# Side-chain replacements in a minibinder against a Malassezia ferroxidase

A tryptophan on a β-strand is the most distinctive residue of this site on a Malassezia ferroxidase. Around it lie more strands, proline-bearing loops and a helix. The binder was an 84-residue helical miniprotein.

Target sequence: MGVAPRSRHMVPARAAHTTPVWAKGAAFSTPTYRAGELRMVDYHRMIDHSLDTLTSQLEELMETQDIDALEEKAPQGSEEGEWDVEYATGVINVRLGSYGTYVINKQPPTQQLWLSSPTSGPKRFDYDTDKGVWFTYRDGELFLFHELLSRELSAVFDTPLSLHL

Starting binder: MSKEELAEEAREVAEQQIELLKEFIEDPDMTSAEFKRRWSELMDRFQEATSDPAMGSLGEEIHAEYRPEIEKYMDRMAEKMDSQ

In silico complex, binder last:
């Protein structure tokens, strides 16, 4: 296998064959996420359940949080807007007033879950059937959808959230 | 690009989406991974063309124009994928 030519030998200029196996093995031994192939009927059932489950959590959050207080803390210069959650035809619109709008939707041709985040931009997640999670890699970095959304909405709602799908 | 050129690009993309669906349905050698890659590229082009403010609601109108035919071939693609 070709190793990218770089100054890894300044790593203690040890020959490539002396590169610590644990460093390479650790990269290979970390969980690797793989897109599973689903029957389309199974994809629809799974993604529709995921979006339903997420919508319920978001609706409850909207009902229990002090929206007026959150708008007072919103970044200056942001446009105010409605706060609501709307789920229809495979698309969730999460309007968070001055914090922006999240759009989460199914994408059947690629069997994906798509996210448009006002904070982190668009991401397209694949489903790992063995691990039961939506994941993506962007610039080599792994994102799990539930962790990403939980982290971003925790910042918006100023409270720890642990969303599940 | 002008509004007219953006609209033409959006229509071209929609037509290529239909052709890609037909190709996937008919070509036993095209893998799901290759189909998904090409589909994603087409969706990027569509979004780029329709996100320009000059388009206003025209992107939605174009999408609605092609939706029946796209849905027809998406259903056939799903049948192929489910019968494998």
């Amino acid at each position: 296998m070709g190793v990218a030519p770089r100054s890894r030998h300044m790593v203690p200029a040890r020959a490539a064959h002396t590169t610590p196996v644990w460093a390479k093995g650790a990269a290979f031994s970390t969980p690797t996420y793989r897109a599973g192939e689903l029957r389309m009927v199974d994809y629809h059932r799974m993604i529709d359940h995921s979006l339903d489950t997420l919508t319920s959590q978001l609706e409850e959050l909207m009902e229990t949080q002090d929206i007026d207080a959150l708008e007072e803390k919103a970044p200056q210069g942001s446009e105010e807007g409605e706060w609501d959650v709307e789920y229809a035809t495979g698309v969730i619109n999460v309007r968070l007033g001055s914090y922006g709008t999240y759009v989460i939707n199914k994408q059947p041709p690629t069997q994906q879950l798509w996210l448009s985040s006002p904070t982190s931009g668009p991401k397209r997640f694949d489903y790992d059937t063995d691990k039961g999670v939506w994941f993506t890699y962007r610039d080599g970095e792994l994102f799990l959808f539930h962790e990403l959304l939980s982290r971003e909405l925790s910042a918006v709602f100023d409270t720890p959230l642990s969303l599940h799908l | 690009m002008s509004k007219e050129e953006l609209a033409e690009e959006a229509r071209e993309v929609a037509e290529q989406q239909i052709e890609l669906l037909k190709e996937f349905i008919e070509d036993p050698d095209m893998t799901s991974a290759e189909f998904k890659r090409r589909w994603s590229e087409l969706m990027d082009r569509f979004q780029e063309a329709t996100s320009d403010p000059a388009m206003g609601s025209l992107g939605e109108e174009i999408h609605a124009e092609y939706r029946p035919e796209i849905e027809k071939y998406m259903d056939r693609m799903a049948e192929k994928m489910d019968s494998q």

All structures and binding effects were computed, and none was measured. Each step made one replacement in the parent sequence, meaning the best design up to then, which changed only where stated.

## 1. Alanine 78 to glutamate

Ala78, on the binder's third helix, rested against the target's Met40. Glutamate gave a large predicted gain and entered the parent sequence. It kept the Met40 contact and hydrogen-bonded to the target's His44, probably supplying reach and polarity that alanine lacked. The pose also shifted, bringing binder Gln47 onto target Pro122 and taking binder Met74 off target Pro108.

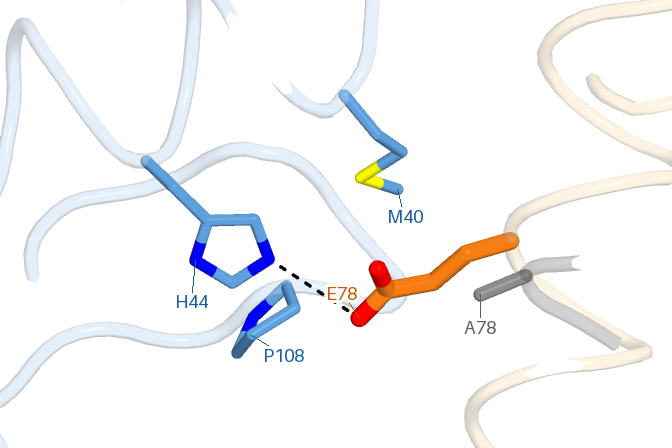
Alanine 78 to glutamate, with the old side chain gray, the new one orange, and target Met40, His44 and Pro108 blue. The close-ups each come from a single predicted structure, whose polar contacts are dashed; the discussion ignores those that don't recur across predictions.

## 2. Phenylalanine 35 to tryptophan

Phe35, on the binder's second helix, lay against the target's loop residue Pro109. The tryptophan variant was a much poorer predicted binder. It could not be placed reliably, perhaps because the larger ring did not fit.

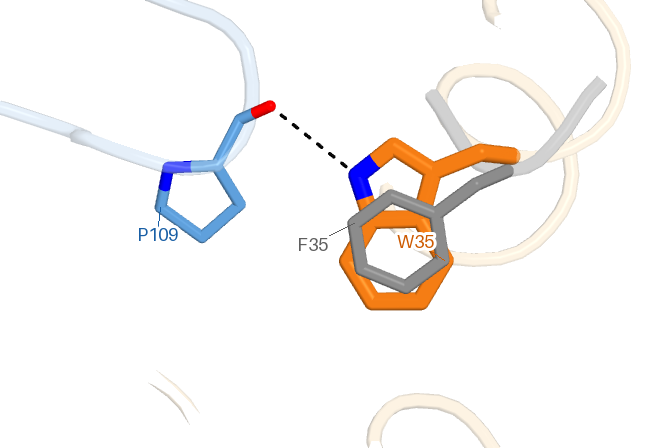
Phenylalanine 35 to tryptophan, beside target Pro109.

## 3. Serine 40 to threonine

The backbone of Ser40, on the binder's second helix, hydrogen-bonded to the target's Arg124. With threonine, predicted affinity was about the same. The new residue only grazed target Thr110 and Arg124, suggesting that the bond was dispensable.

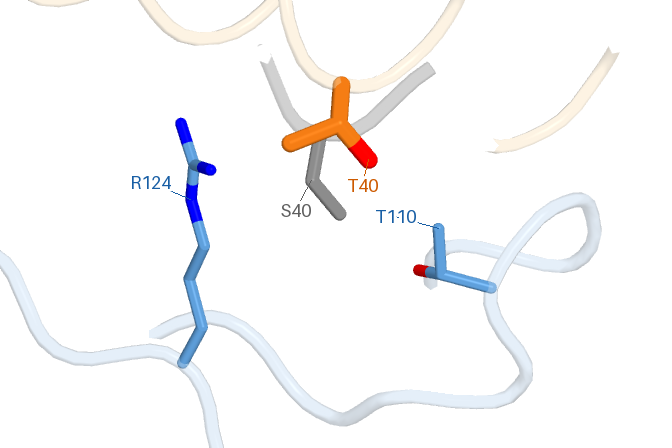
Serine 40 to threonine, beside target Thr110 and Arg124.

## 4. Aspartate 82 to glutamate

Near the binder's C-terminus, Asp82 touched target Arg39 and Met40 and hydrogen-bonded to the Met40 backbone. Lengthening it caused a large predicted loss. No dependable pose emerged, so the extra methylene may have been hard to accommodate in this parent sequence.

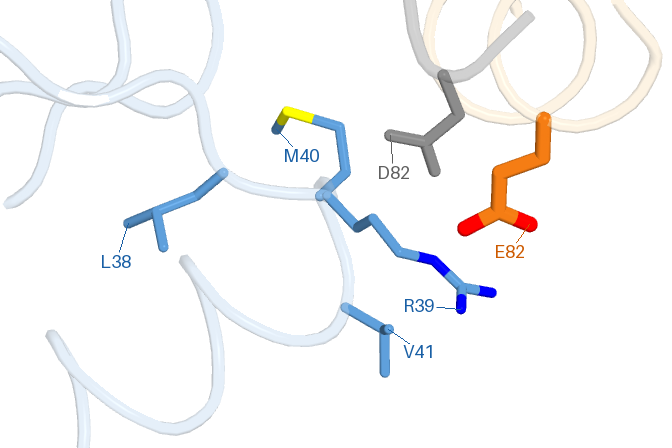
Aspartate 82 to glutamate, beside target Arg39 and Met40.

## 5. Glutamate 78 to aspartate

The binder's Glu78 lay against target Met40 and His44, hydrogen-bonding to the latter. The aspartate variant was predicted to bind far more weakly, and its placement was uncertain. The charge was unchanged, so the shorter side chain may have fallen short of the histidine.

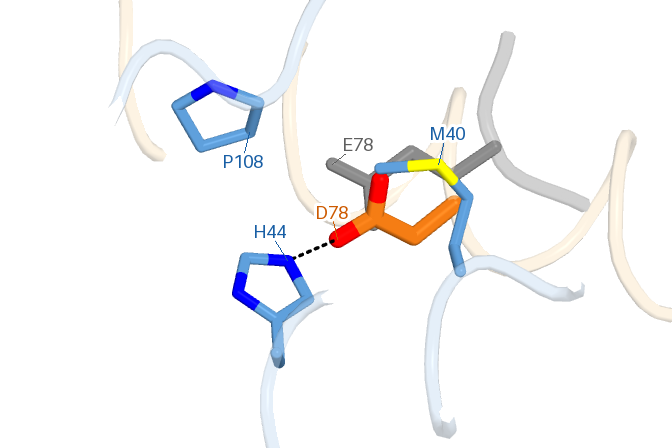
Glutamate 78 to aspartate, beside target Met40 and His44.

## 6. Threonine 50 to isoleucine

Thr50, on the binder's second helix, had no consistent contact with the target. Isoleucine was far superior by the score and was carried forward. It settled against target Trp114 and Pro122, whose rings plausibly suited a larger, nonpolar side chain.

The pose moved too. Binder Phe46 reached Trp114 and binder Met43 reached target Gln107 and Arg124, while binder Lys36 and Asp82 drew away from target Thr110 and Arg39, respectively.

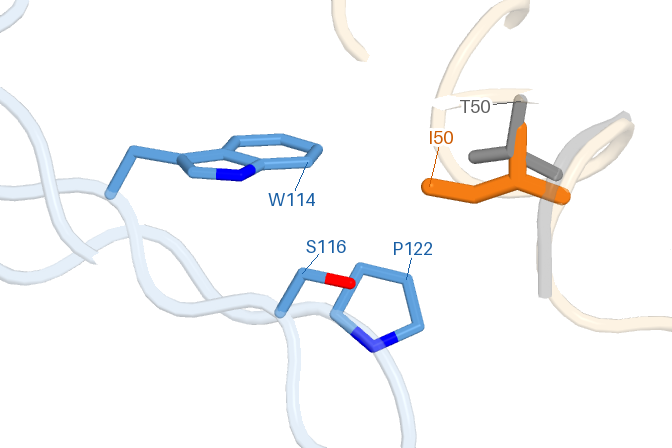
Threonine 50 to isoleucine, beside target Trp114 and Pro122.

## 7. Lysine 36 to leucine

Lys36, on the binder's second helix, now only brushed target Pro109 and Thr110. With leucine, predicted affinity was much lower and the pose was unreliable. Such faint contacts did not explain the loss.

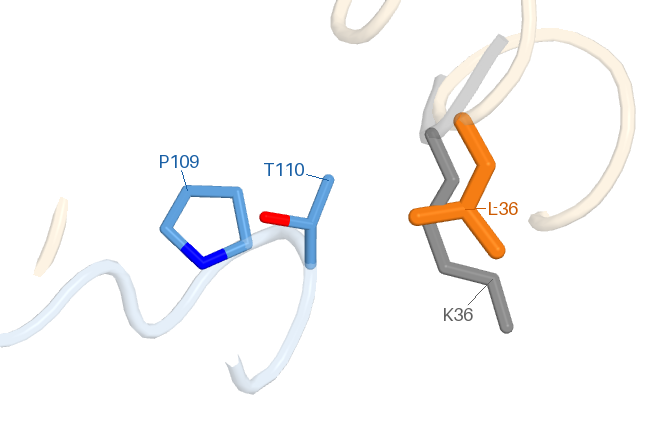
Lysine 36 to leucine, beside target Pro109 and Thr110.

## 8. Glutamate 78 to methionine

Binder Glu78 still touched target Met40 and hydrogen-bonded to His44. Methionine made a much poorer predicted binder, with no trustworthy pose. It offered length without a carboxylate, which, together with the alanine and aspartate results, suggested that both reach and a good hydrogen-bond partner mattered.

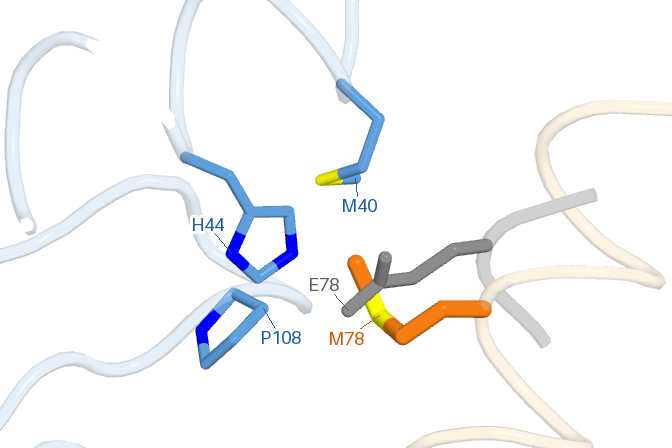
Glutamate 78 to methionine, beside target Met40 and His44.

## 9. Glutamine 47 to glutamate

Gln47, on the binder's second helix, contacted target Trp114 and Pro122 and hydrogen-bonded to Arg124. The glutamate variant was predicted to bind more tightly and became the parent sequence. It kept the packing, formed a salt bridge with Arg124 and hydrogen-bonded to Trp114, while binder Glu60 lost its own bond to that tryptophan. Placing a negative charge beside the arginine probably helped.

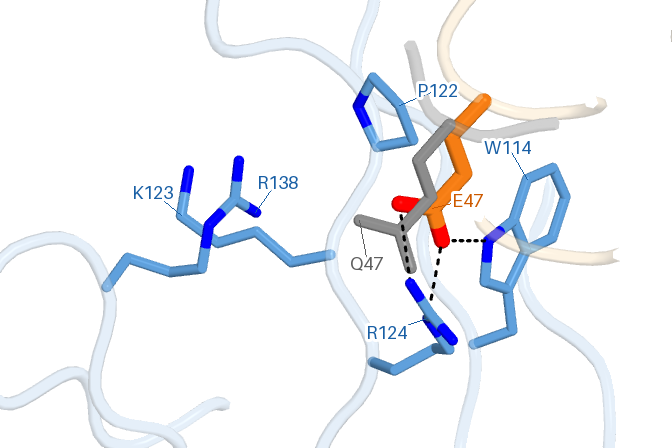
Glutamine 47 to glutamate, beside target Trp114, Pro122 and Arg124.

## 10. Lysine 36 to glutamate

Binder Lys36 remained at the fringe of target Pro109 and Thr110. Reversing its charge brought a large predicted loss and left the pose in doubt. Leucine had also removed the positive charge, so that charge may have mattered, although the contacts did not show how.

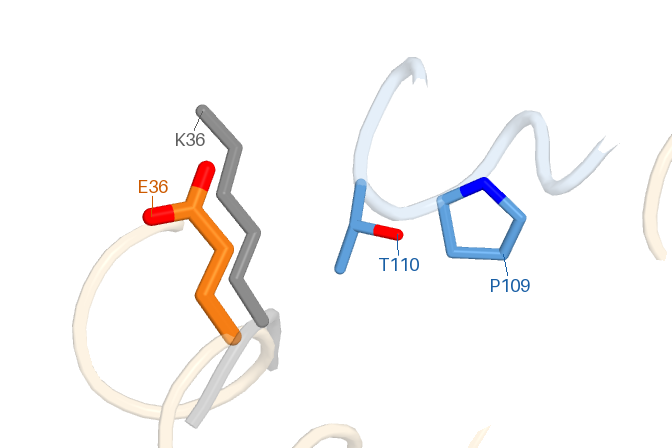
Lysine 36 to glutamate, beside target Pro109 and Thr110.

## 11. Glutamate 60 to leucine

Glu60, on the binder's third helix, lay across target Val103, Trp114 and Ser116 and hydrogen-bonded to the serine. Leucine left predicted affinity essentially unchanged. It touched Trp114 and Ser116 without the hydrogen bond, which apparently contributed little.

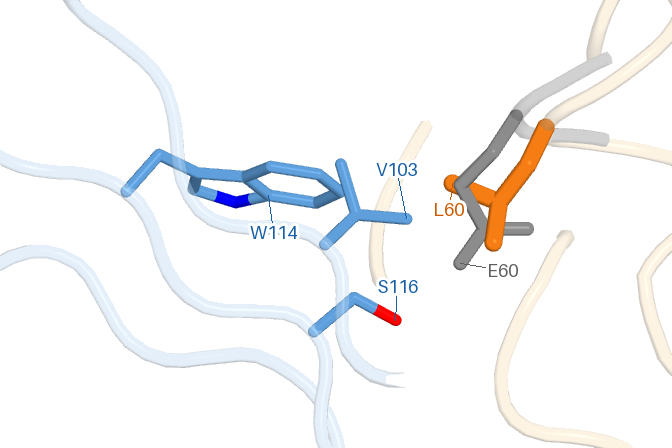
Glutamate 60 to leucine, beside target Val103, Trp114 and Ser116.

## 12. Phenylalanine 35 to leucine

The ring of binder Phe35 sat against target Pro109. Leucine was far inferior by the score. It made no lasting target contact, and although binder His63 reached target Trp114, binder Ser40, Met43 and Glu60 lost their links to target Arg124, Gln107 and Val103, respectively. Aromatic rings stack well on proline, and losing this one may have loosened the wider interface.

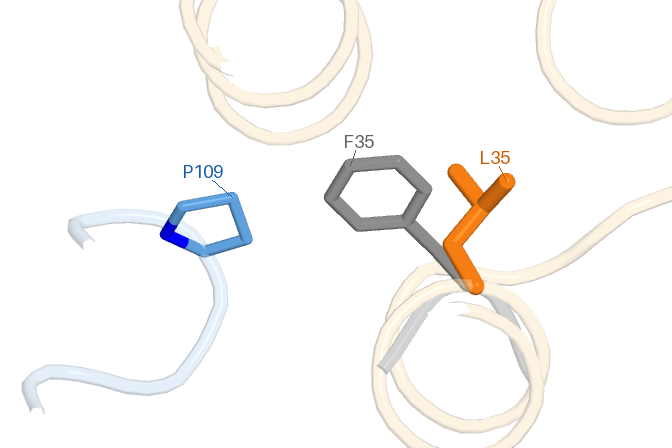
Phenylalanine 35 to leucine, beside target Pro109.

## 13. Aspartate 82 to glutamate

In the current parent sequence, binder Asp82 touched target Met40 and hydrogen-bonded to its backbone. Glutamate gave no appreciable predicted change and preserved both interactions. The contrast with step 4 suggested that the intervening replacements, or the shifted pose, had made room for it.

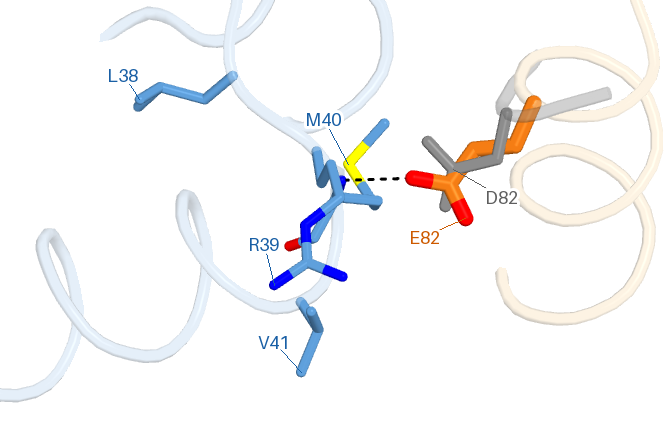
Aspartate 82 to glutamate, beside target Arg39 and Met40.

## 14. Phenylalanine 35 to isoleucine

Binder Phe35 again started against target Pro109. The isoleucine variant was predicted to bind much more weakly. Like leucine, it failed to hold the proline. Binder Met74 and Glu78 gained contacts along that stretch of the target, but others were lost, including binder Ile50 on target Trp114. Hydrophobicity alone seemed insufficient, and the three replacements here pointed to phenylalanine's particular size and shape.

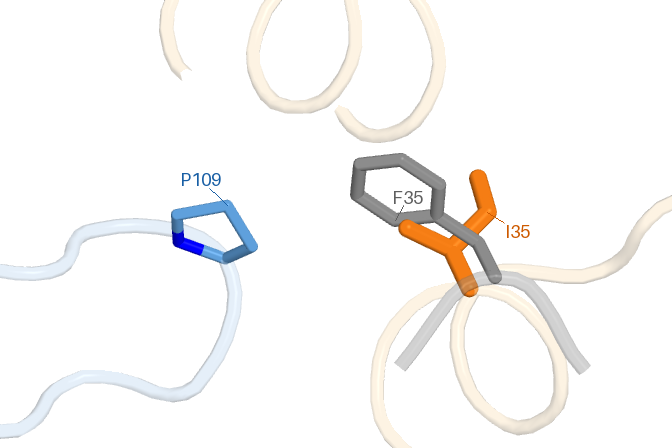
Phenylalanine 35 to isoleucine, beside target Pro109.

## 15. Arginine 67 to tyrosine

Arg67, on the binder's third helix, leaned on target Val91. The tyrosine variant was about level by the score. Tyr67 touched target Val91 and Asn105 and hydrogen-bonded to the Thr89 backbone, and binder His63 and Lys36 also gained contacts. However, binder Asp82 released target Met40 and binder Glu60 left target Trp114, so gains and losses may have cancelled.

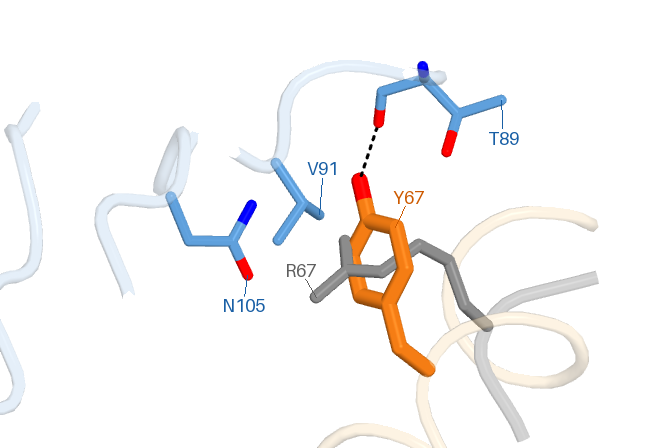
Arginine 67 to tyrosine, beside target Thr89, Val91 and Asn105.

## 16. Serine 40 to asparagine

Binder Ser40 held its backbone hydrogen bond to target Arg124. Predicted affinity was far lower with asparagine, which only skimmed target Thr110, Gln112 and Arg124. The pose shifted, separating binder Met43 from target Gln107 and Arg124 and breaking the bond between binder Glu47 and target Trp114. Since threonine had lost the backbone bond harmlessly in an earlier parent sequence, this wider disturbance was the likelier cause.

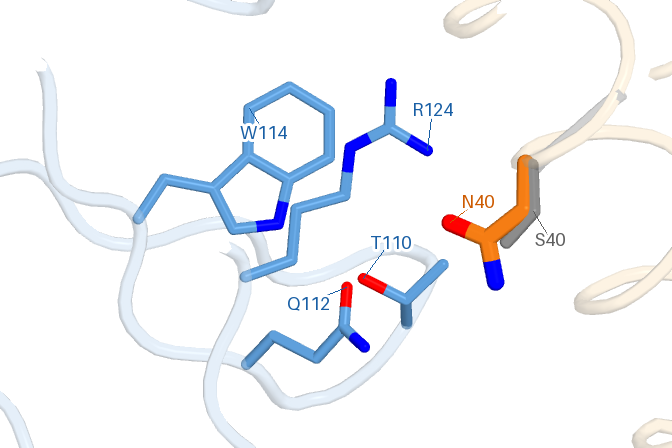
Serine 40 to asparagine, beside target Thr110, Gln112 and Arg124.

## 17. Glutamate 47 to serine

Binder Glu47 touched target Pro122, hydrogen-bonded to Trp114 and formed a salt bridge with Arg124. The serine variant was a comparable predicted binder. Ser47 kept only the Pro122 contact, but binder Ser40 and Glu60 gained hydrogen bonds to Arg124 and Trp114, respectively. These may have compensated, so the salt bridge was not indispensable despite glutamate's advantage over glutamine.

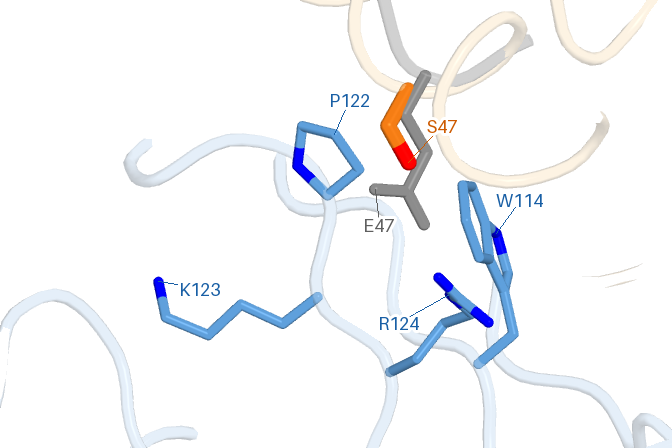
Glutamate 47 to serine, beside target Trp114, Pro122 and Arg124.

## 18. Glutamate 60 to proline

Binder Glu60 contacted target Val103 and Trp114 and hydrogen-bonded to Ser116. Proline, though often disruptive in helices, was predicted to bind about as tightly. It touched only Val103, while binder Met77 reached target Pro108. As with leucine, the glutamate's interactions appeared expendable.

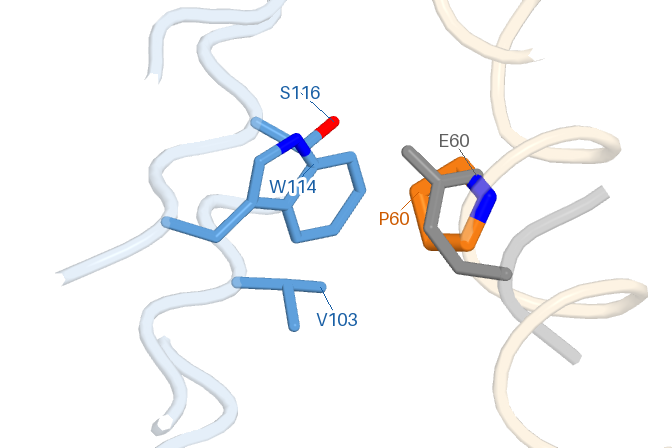
Glutamate 60 to proline, beside target Val103, Trp114 and Ser116.

## The best design

The best design combined alanine 78 to glutamate, threonine 50 to isoleucine and glutamine 47 to glutamate. It was a far better predicted binder than the starting design, with a confidently modelled interface.

Final binder: MSKEELAEEAREVAEQQIELLKEFIEDPDMTSAEFKRRWSELMDRFEEAISDPAMGSLGEEIHAEYRPEIEKYMDRMEEKMDSQ

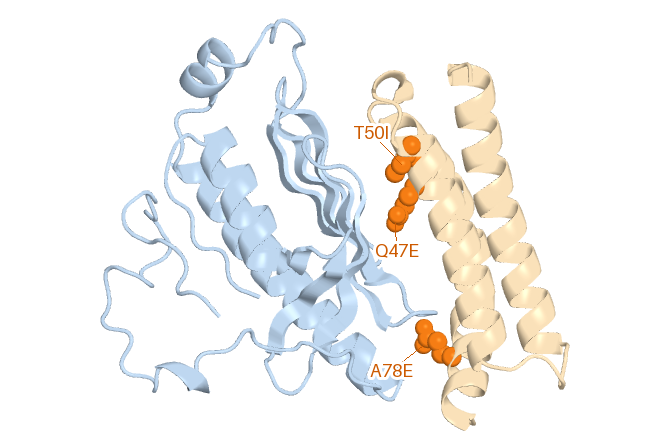
The final complex, with the target pale blue, the binder pale orange and the side chains that differ from the start as orange spheres.

## What the predictions favored

On the target's strands, the predictions favored nonpolar cover for Trp114 and Pro122, with isoleucine at binder position 50. Binder Met43 and Phe46 also covered Trp114, and binder Asp44 paired with target Arg124, though none of these three was varied. At binder position 47, glutamate was preferred to glutamine, but serine did about as well.

At the target's Pro109 loop, they favored phenylalanine at binder position 35, alongside the untested Trp39, which hydrogen-bonded to target Gln107. At target Met40 and His44, they favored a long, hydrogen-bonding acid at binder position 78, namely glutamate.

The replacements to avoid were tryptophan, leucine or isoleucine at binder position 35, leucine or glutamate for Lys36, asparagine for Ser40, and aspartate or methionine at position 78. Positions 60 and 67 tolerated the changes tried, while position 82 accepted glutamate only in the later parent sequence. Extra contacts alone did not ensure a predicted gain.